The site on this target, a DNA-binding NtrC family response regulator from Aurantimonas, mixes exposed hydrophobic side chains with carboxylates. A binder has to cover the former without stranding the latter away from water or a compensating charge.

Target sequence: MSSMLVEASVDFSGRSILIIEDEALIAMEMQEAIEAAGGTVIGPAPSVREAMALIDAGHAIDAAILDIRLSDGISIEVAQRLKSSGVPLIFVTGYDGWHMPGDLEDVPVHRKPNDPENVVRVLFDTWRRVRE

Starting binder, an 83-residue minibinder: HDDDDDEELEEFIEAALRILRRRARRLMRRARRRGDDDFTEDDIRRELRRFLKKGLRLIFSDPRRIQRLTDEIVDRVMREMFN

Modelled complex:
Amino acid sequence: MSSMLVEASVDFSGRSILIIEDEALIAMEMQEAIEAAGGTVIGPAPSVREAMALIDAGHAIDAAILDIRLSDGISIEVAQRLKSSGVPLIFVTGYDGWHMPGDLEDVPVHRKPNDPENVVRVLFDTWRRVRE
Amino acid sequence: HDDDDDEELEEFIEAALRILRRRARRLMRRARRRGDDDFTEDDIRRELRRFLKKGLRLIFSDPRRIQRLTDEIVDRVMREMFN
Repeated sequence: MSSMLVEASVDFSGRSILIIEDEALIAMEMQEAIEAAGGTVIGPAPSVREAMALIDAGHAIDAAILDIRLSDGISIEVAQRLKSSGVPLIFVTGYDGWHMPGDLEDVPVHRKPNDPENVVRVLFDTWRRVRE
Repeated sequence: HDDDDDEELEEFIEAALRILRRRARRLMRRARRRGDDDFTEDDIRRELRRFLKKGLRLIFSDPRRIQRLTDEIVDRVMREMFN
């Protein structure tokens, strides 16, 4: 199966990636992995409020990684805002007690703990699919 | 409040331990795949200290507290992994 697929090297050169994560060390690992792939990080934003402020500031956001549970609430509203703007996104979370709204049912959800290199590859595959 | 600060610090330390153990295992796997016999326990300690200090500077401003926490957490991870 996988031998029939040619995986492209992860390459975010010239792309800006929003990271929404309230655990600083996790956010740093994700940032390092994005930068290793050539990308630039917007944020990391530790809260719904700060994430919305970054989006409202008019940054060109090419893709996003979100935890569902943040210090000031649930990131569903942020995800809906990003998706309605055509921004590819994934969730990475350890939180189980929520229900995904219908407009986000096709957004990939990955559980913590997760290796940052795997998270960045999943995001790259998601971003590529949207561009197709 | 002091009690809330203690709980937040404890949660941070637990997360740091999990993240650093995982990071150390990744470094060791990478070195093995490369056949890097020169990659040592000291290289792992140095990378964990660099990473954790950077994260602690996002939360704390006191250099002595940053140094103390870095030493305590990294030493604990290294002892758990390398005795």

The target's helical face presents Ala24, Leu25, Ile26 and Met28 alongside Glu29 and Glu32, with Glu23 in the preceding loop. A second patch runs from loop residues Pro113, Asn114 and Asp115 into helical Pro116 and Glu117. The binder engages the site with its first two helices.

All structures here are computed, and each edit's effect is inferred from the predicted interface rather than measured. Every trial edits the parent, the best binder so far.

## Trial 1: positions 12 and 51

The variant with p.Phe12Tyr and p.Phe51Asn has a much lower predicted affinity than the parent. Binder Phe12, in helix 1, rests on target Leu25, while Phe51, in helix 2, covers target Leu25, Met28, Glu29 and Glu32. The variant has no reliable pose. Both edits put polar groups at a hydrophobic contact, and either could be responsible.

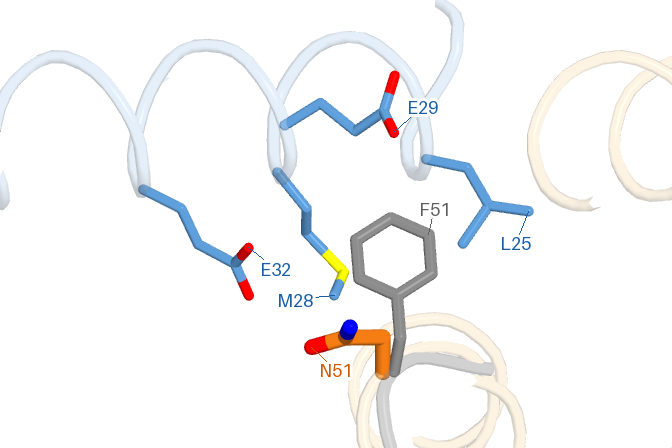
Binder p.Phe51Asn, laid onto the parent's pose near target Leu25, Met28, Glu29 and Glu32, with the old side chain gray, the new one orange and target residues blue. Each close-up shows one of several predicted models, with close polar atoms joined by dashes; only those that persist from model to model count as bonds in the text.

## Trial 2: positions 15, 43 and 81

With p.Ala15Phe, p.Asp43Ser and p.Met81Ile, predicted binding resembles the parent's. In helix 1, Ala15 only grazes target Glu23, whereas Phe15 lies against Glu23 and Ile26. Binder Ile59 gains target Ala24, but binder Ile19 loses target Leu25 and Ile26, so the changes may cancel. Positions 43 and 81 make no lasting contact. The parent stays.

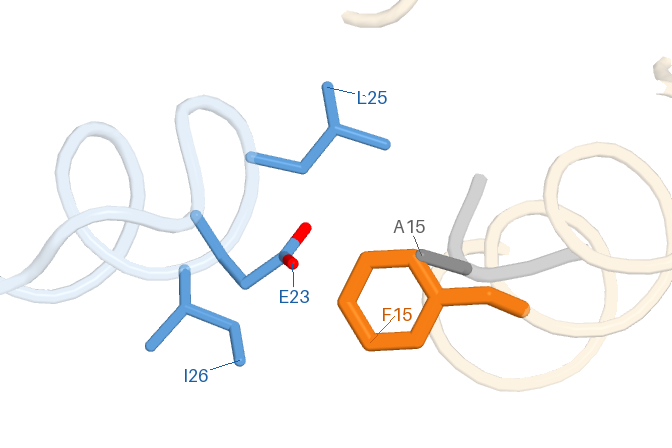
Binder p.Ala15Phe with target Glu23, Leu25 and Ile26.

## Trial 3: positions 26 and 51

The prediction flags p.Arg26Tyr with p.Phe51Leu for a large affinity loss. Binder Arg26, in helix 1, pairs with target Glu29 and leans on Asp115 and Pro116. Tyrosine cannot supply that charge, and leucine at 51 stays hydrophobic but lacks the ring's broad face. No credible pose emerges to tell these explanations apart.

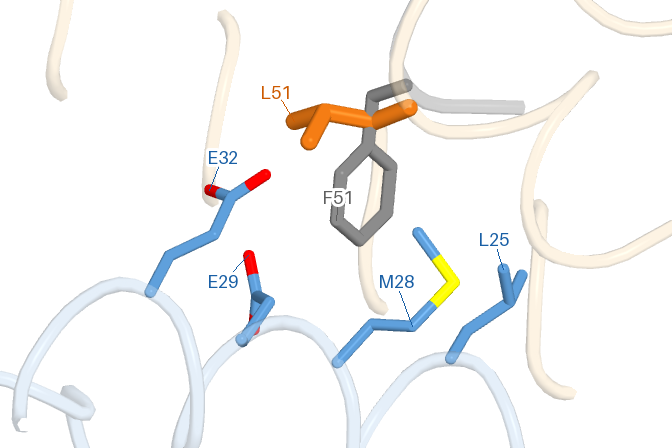
Binder p.Phe51Leu, laid onto the parent's pose near target Leu25, Met28, Glu29 and Glu32.

## Trial 4: positions 15 and 26

Against the parent, the p.Ala15Arg and p.Arg26Tyr variant is predicted to be a far weaker binder. Its placement is uncertain, even with binder Phe51 intact. Suspicion falls on the lost salt bridge to target Glu29, although a long, charged side chain at 15, near target Glu23, may also fit badly.

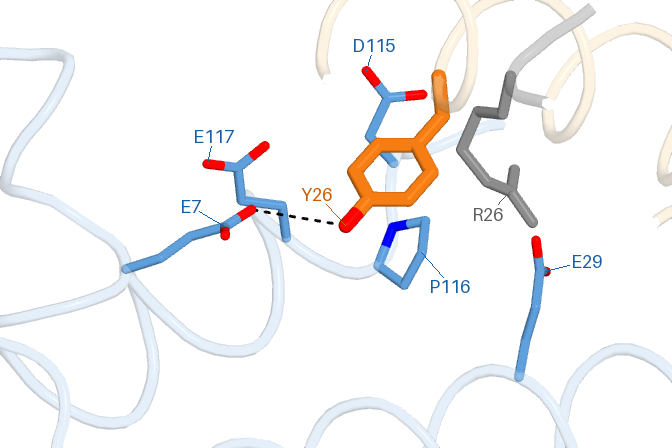
Binder p.Arg26Tyr with target Glu29, Asp115, Pro116 and Glu117.

## Trial 5: positions 15 and 22

For p.Ala15Phe with p.Arg22Ile, computed affinity is higher, and this variant becomes the parent. Phe15 again covers target Glu23 and Ile26. Further along helix 1, Arg22 touches only target Pro113, while Ile22 also reaches Asn114 and Asp115. Binder Arg18 picks up target Pro113, binder Arg26 and Arg29 gain target Glu117, and binder Ile19 loses target Ile26.

A compact hydrophobe plausibly seats the helix better against the loop. Phe15 brought no net gain in trial 2, which points to Ile22 or the pairing without isolating either.

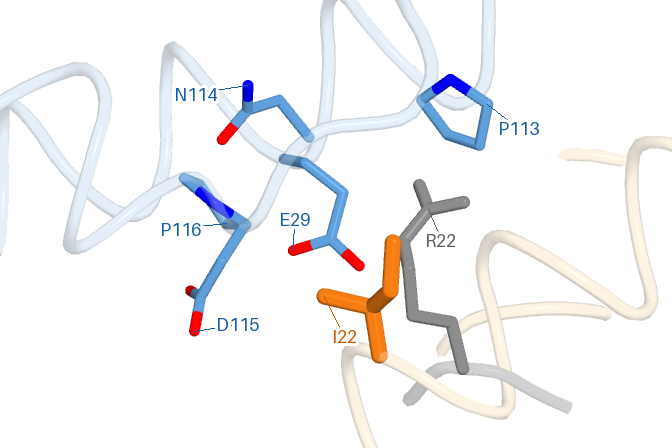
Binder p.Arg22Ile with target Pro113, Asn114, Asp115 and Pro116.

## Trial 6: positions 15 and 16

Modelled binding with p.Phe15Glu and p.Ala16Ser trails the parent's by a wide margin. The ring on target Glu23 and Ile26 gives way to a carboxylate close to Glu23, so repulsion probably compounds the lost packing. Ser16, like Ala16, just brushes target Leu25. Binder Phe12 also loses target Leu25, and binder Arg18 and Ile22 lose target Pro113.

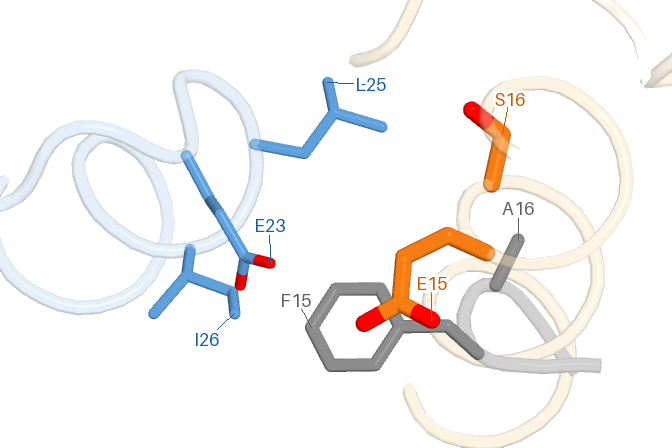
Binder p.Phe15Glu and p.Ala16Ser with target Glu23, Leu25 and Ile26.

## Trial 7: positions 29 and 51

A large affinity loss is predicted for p.Arg29Ile with p.Phe51Tyr. In the parent, binder Arg29 in helix 1 bridges target Asp115 and Glu117, which isoleucine cannot do. Tyr51 keeps the ring but brings a hydroxyl to the contact with target Leu25, Met28 and Glu29, where burying it could be costly. The variant finds no dependable pose.

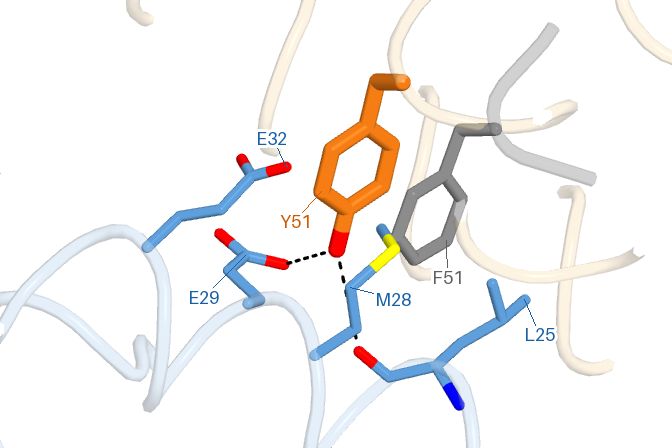
Binder p.Phe51Tyr with target Leu25, Met28, Glu29 and Glu32.

## Trial 8: positions 23 and 26

The p.Arg23Gln and p.Arg26Lys variant is expected to bind far more weakly than the parent. Binder Arg23, in helix 1, pairs with target Glu29 and Glu32, and binder Arg26 with target Glu29 and Asp115. Glutamine drops the charge, while lysine keeps it but lacks the guanidinium's reach and multiple hydrogen-bond donors. Either might explain the absence of a settled pose.

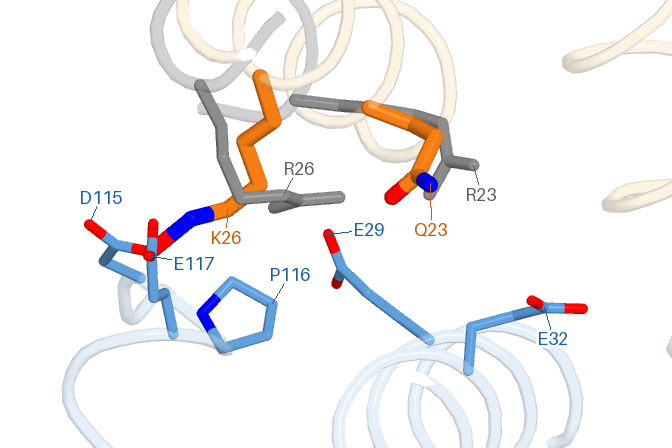
Binder p.Arg23Gln and p.Arg26Lys with target Glu29, Glu32, Asp115, Pro116 and Glu117.

## Trial 9: positions 15, 19 and 23

Combining p.Phe15Val, p.Ile19Phe and p.Arg23Met gives a much lower predicted affinity, with no trustworthy pose. Valine offers less cover for target Glu23 and Ile26, phenylalanine may crowd the spot where binder Ile19 meets target Leu25 and Glu29, and methionine cannot form salt bridges to target Glu29 and Glu32. Their contributions cannot be separated.

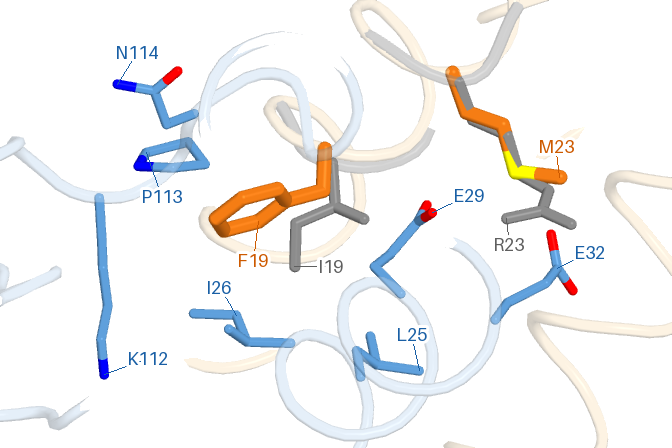
Binder p.Ile19Phe and p.Arg23Met, laid onto the parent's pose near target Leu25, Ile26, Glu29, Glu32 and Pro113.

## Trial 10: positions 30, 33 and 50

With p.Arg30Lys, p.Arg33Glu and p.Arg50Ala, computed binding is close to that of the parent, which is retained. Lys30 preserves the salt bridge to target Glu117, Glu33 gives up its own, and Ala50, in helix 2, loses the one to target Glu32. Those two bridges look dispensable, perhaps because both carboxylates have other partners.

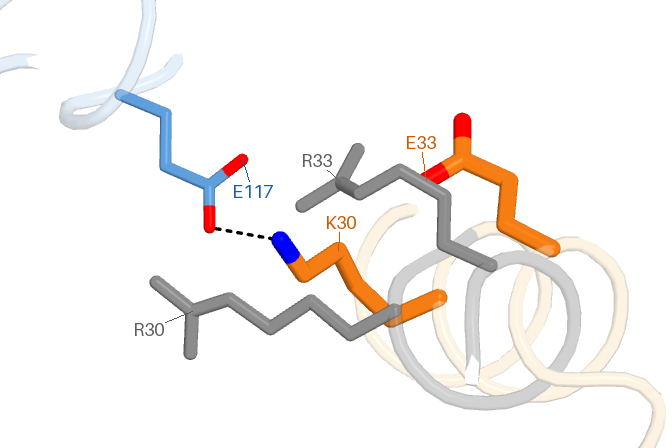
Binder p.Arg30Lys and p.Arg33Glu with target Glu117.

## Trial 11: positions 1, 5 and 18

The prediction flags p.His1Ser, p.Asp5Ser and p.Arg18Glu for an affinity gain, and all three carry forward. Positions 1 and 5, in the binder's N-terminal loop, have no stable target contact before or after. In helix 1, Glu18 lies on target Pro113 just as Arg18 does, so that contact apparently needs no positive charge. The contacts do not explain the gain.

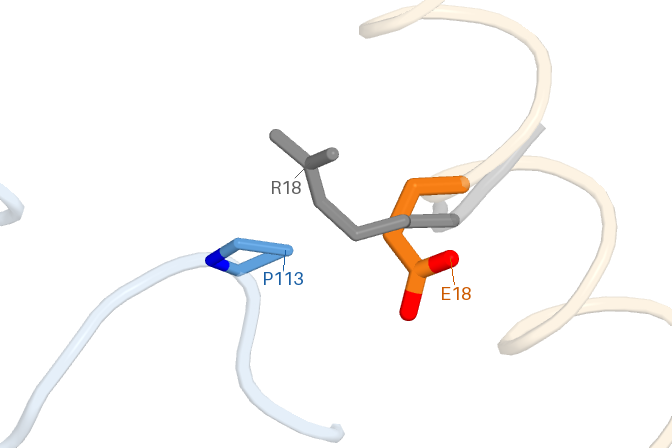
Binder p.Arg18Glu with target Pro113.

## Trial 12: positions 26 and 29

Versus the parent, the p.Arg26Lys and p.Arg29Phe variant is probably much the weaker binder, as modelled. Binder Lys26 keeps the salt bridge to target Asp115 but lets go of Glu29, Pro116 and Glu117. Phe29 forfeits both bridges to target Asp115 and Glu117. Binder Glu18 and Ile22 lose target Pro113, and Ile22 also loses Asp115, suggesting that the arginine pair helps hold helix 1 against the loop.

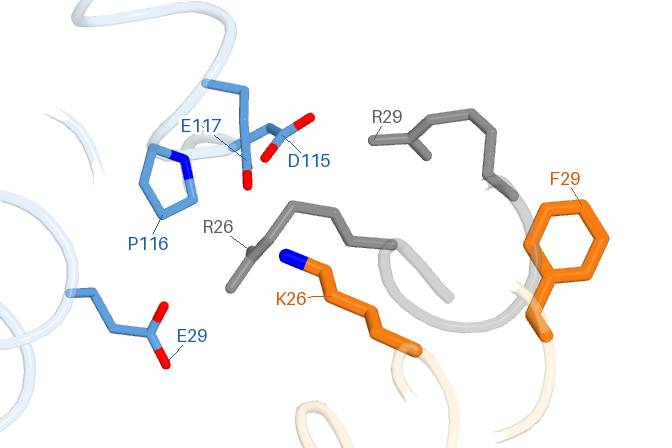
Binder p.Arg26Lys and p.Arg29Phe with target Glu29, Asp115, Pro116 and Glu117.

## Trial 13: positions 4 and 54

For p.Asp4Trp with p.Lys54Arg, predicted affinity is similar to the parent's, and neither edit is kept. Loop position 4 makes no steady contact either way. In helix 2, Arg54 keeps the lysine's packing on target Met28 and adds a salt bridge to Glu32, but binder Arg50 loses its own. The carboxylate seems merely to change partners.

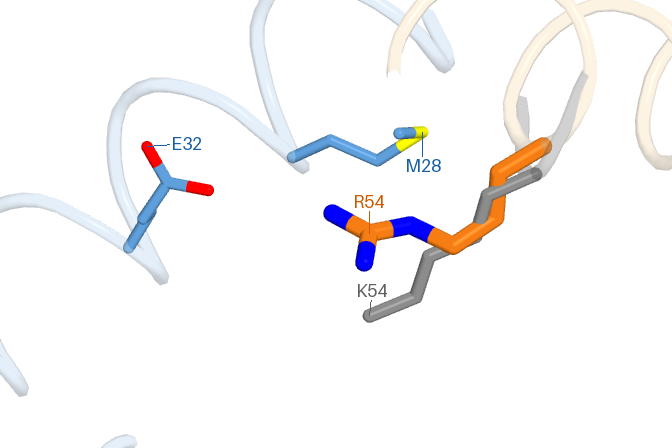
Binder p.Lys54Arg with target Met28 and Glu32.

## Trial 14: positions 42, 54 and 58

Modelled binding with p.Asp42Ala, p.Lys54Arg and p.Leu58Gln resembles the parent's, so the parent stays. Binder Leu58 touches target Ala24 and Met28, whereas Gln58 keeps only Ala24. Arg54 still covers target Met28, perhaps softening that loss. Position 42 remains out of contact, and binder Arg50 again releases target Glu32.

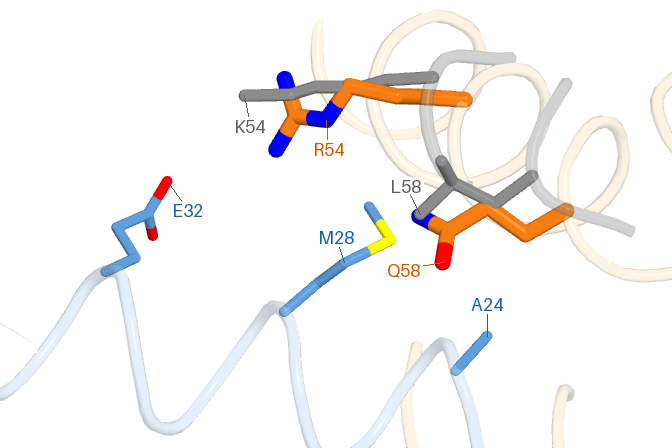
Binder p.Leu58Gln and p.Lys54Arg with target Ala24, Met28 and Glu32.

## Trial 15: positions 41 and 54

The p.Glu41Gln and p.Lys54Arg pair is predicted to leave affinity about unchanged, and is set aside. Position 41, in helix 2, engages nothing on the target. Arg54 rests on target Met28, and binder Arg50 loses target Glu32. Lysine and arginine look interchangeable at 54, presumably because both offer a long aliphatic stem.

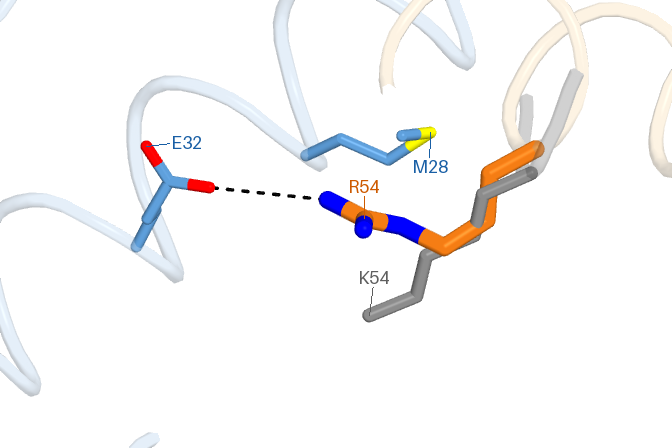
Binder p.Lys54Arg with target Met28 and Glu32.

## Trial 16: positions 18, 23 and 51

With p.Glu18Ser, p.Arg23Phe and p.Phe51Tyr, the variant is expected to be a far weaker binder than the parent. No convincing pose appears. Serine has less reach toward target Pro113, phenylalanine cannot compensate target Glu29 and Glu32, and tyrosine again brings a hydroxyl near target Leu25 and Met28. Any of these could contribute.

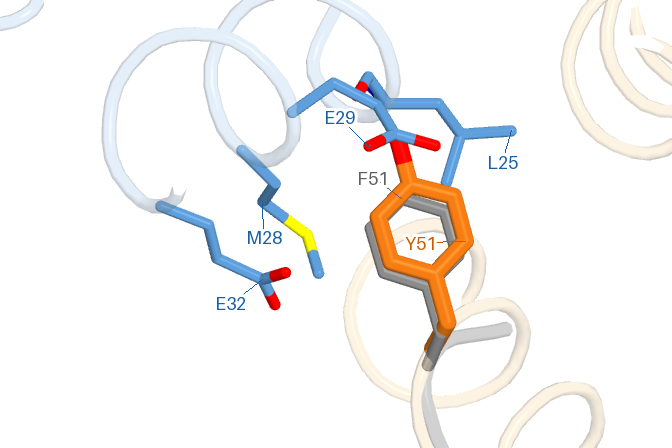
Binder p.Phe51Tyr, laid onto the parent's pose near target Leu25, Met28, Glu29 and Glu32.

## Trial 17: positions 6 and 19

The variant with p.Asp6Pro and p.Ile19Val has higher computed affinity and becomes the parent. Binder Ile19 touches target Leu25 and Glu29, while Val19 contacts target Pro113 instead. The smaller branched side chain may let helix 1 settle toward the loop. Pro6 makes no target contact but sits at the start of that helix, where proline is often favorable, so the credit cannot be assigned.

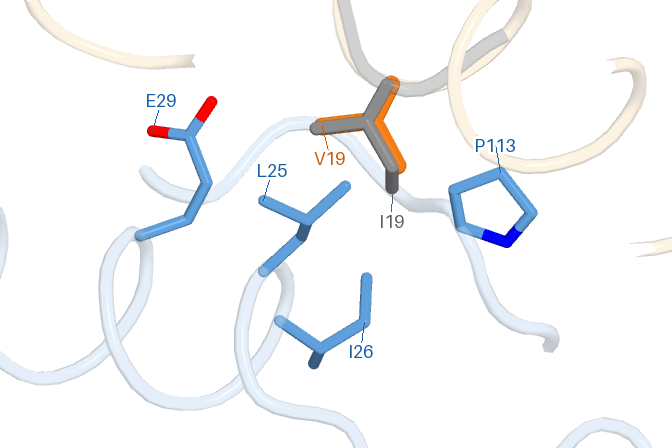
Binder p.Ile19Val with target Leu25, Ile26, Glu29 and Pro113.

## Trial 18: positions 19, 29 and 54

Predicted binding with p.Val19Ala, p.Arg29Leu and p.Lys54Met falls far behind the parent's. Binder Ala19 loses target Pro113, Leu29 loses the salt bridges to target Asp115 and Glu117, and Met54 meets target Gln31 instead of Met28. The whole binder sits differently, possibly because two holds on the second patch disappear together.

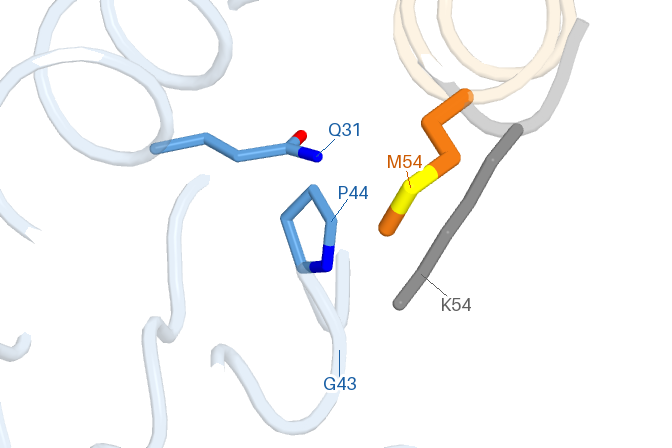
Binder p.Lys54Met, with the parent laid onto the new pose, near target Gln31, Gly43 and Pro44.

## What this target wants

The best design comes from trial 17 and carries p.His1Ser, p.Asp5Ser, p.Asp6Pro, p.Ala15Phe, p.Arg18Glu, p.Ile19Val and p.Arg22Ile. Its interface is confidently modelled, and it is predicted to bind far better than the starting design.

Final binder: SDDDSPEELEEFIEFALEVLRIRARRLMRRARRRGDDDFTEDDIRRELRRFLKKGLRLIFSDPRRIQRLTDEIVDRVMREMFN

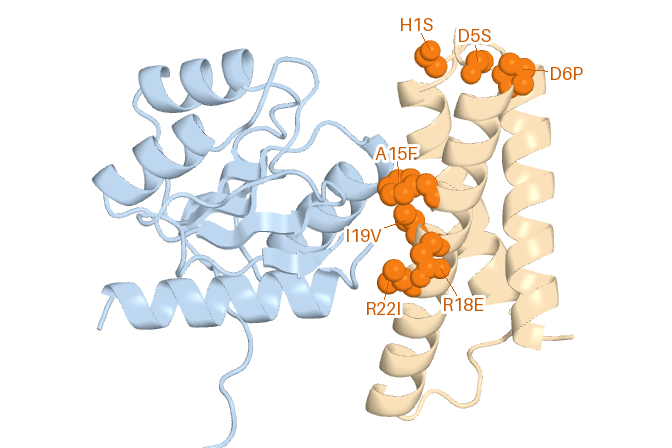
The whole final complex, with the target pale blue, the binder pale orange and side chains that differ from the start shown as orange spheres.

The predictions favor hydrophobic cover alongside well-placed arginines. Binder Phe51 spans target Leu25, Met28 and Glu29, with binder Phe12 and Leu52 also on target Leu25. Binder Phe15 covers target Glu23, Ile26 and Pro113, and compact, branched Val19 and Ile22 meet the target's Pro113 loop.

For the acids, they favor binder Arg23 against target Glu29 and Glu32, binder Arg26 against target Glu29 and Asp115, and binder Arg29 against target Asp115 and Glu117. Every variant replacing one of these arginines or Phe51 fares far worse in prediction, though always alongside other edits.

There is more latitude at the edges, where lysine serves at binder position 30, either long basic residue serves at 54, glutamine is tolerated at 58, and the salt bridges from 33 and 50 appear optional. The predictions argue against a carboxylate at 15, much larger or smaller side chains at 19, and even conservative substitutions such as lysine at 26 or tyrosine at 51.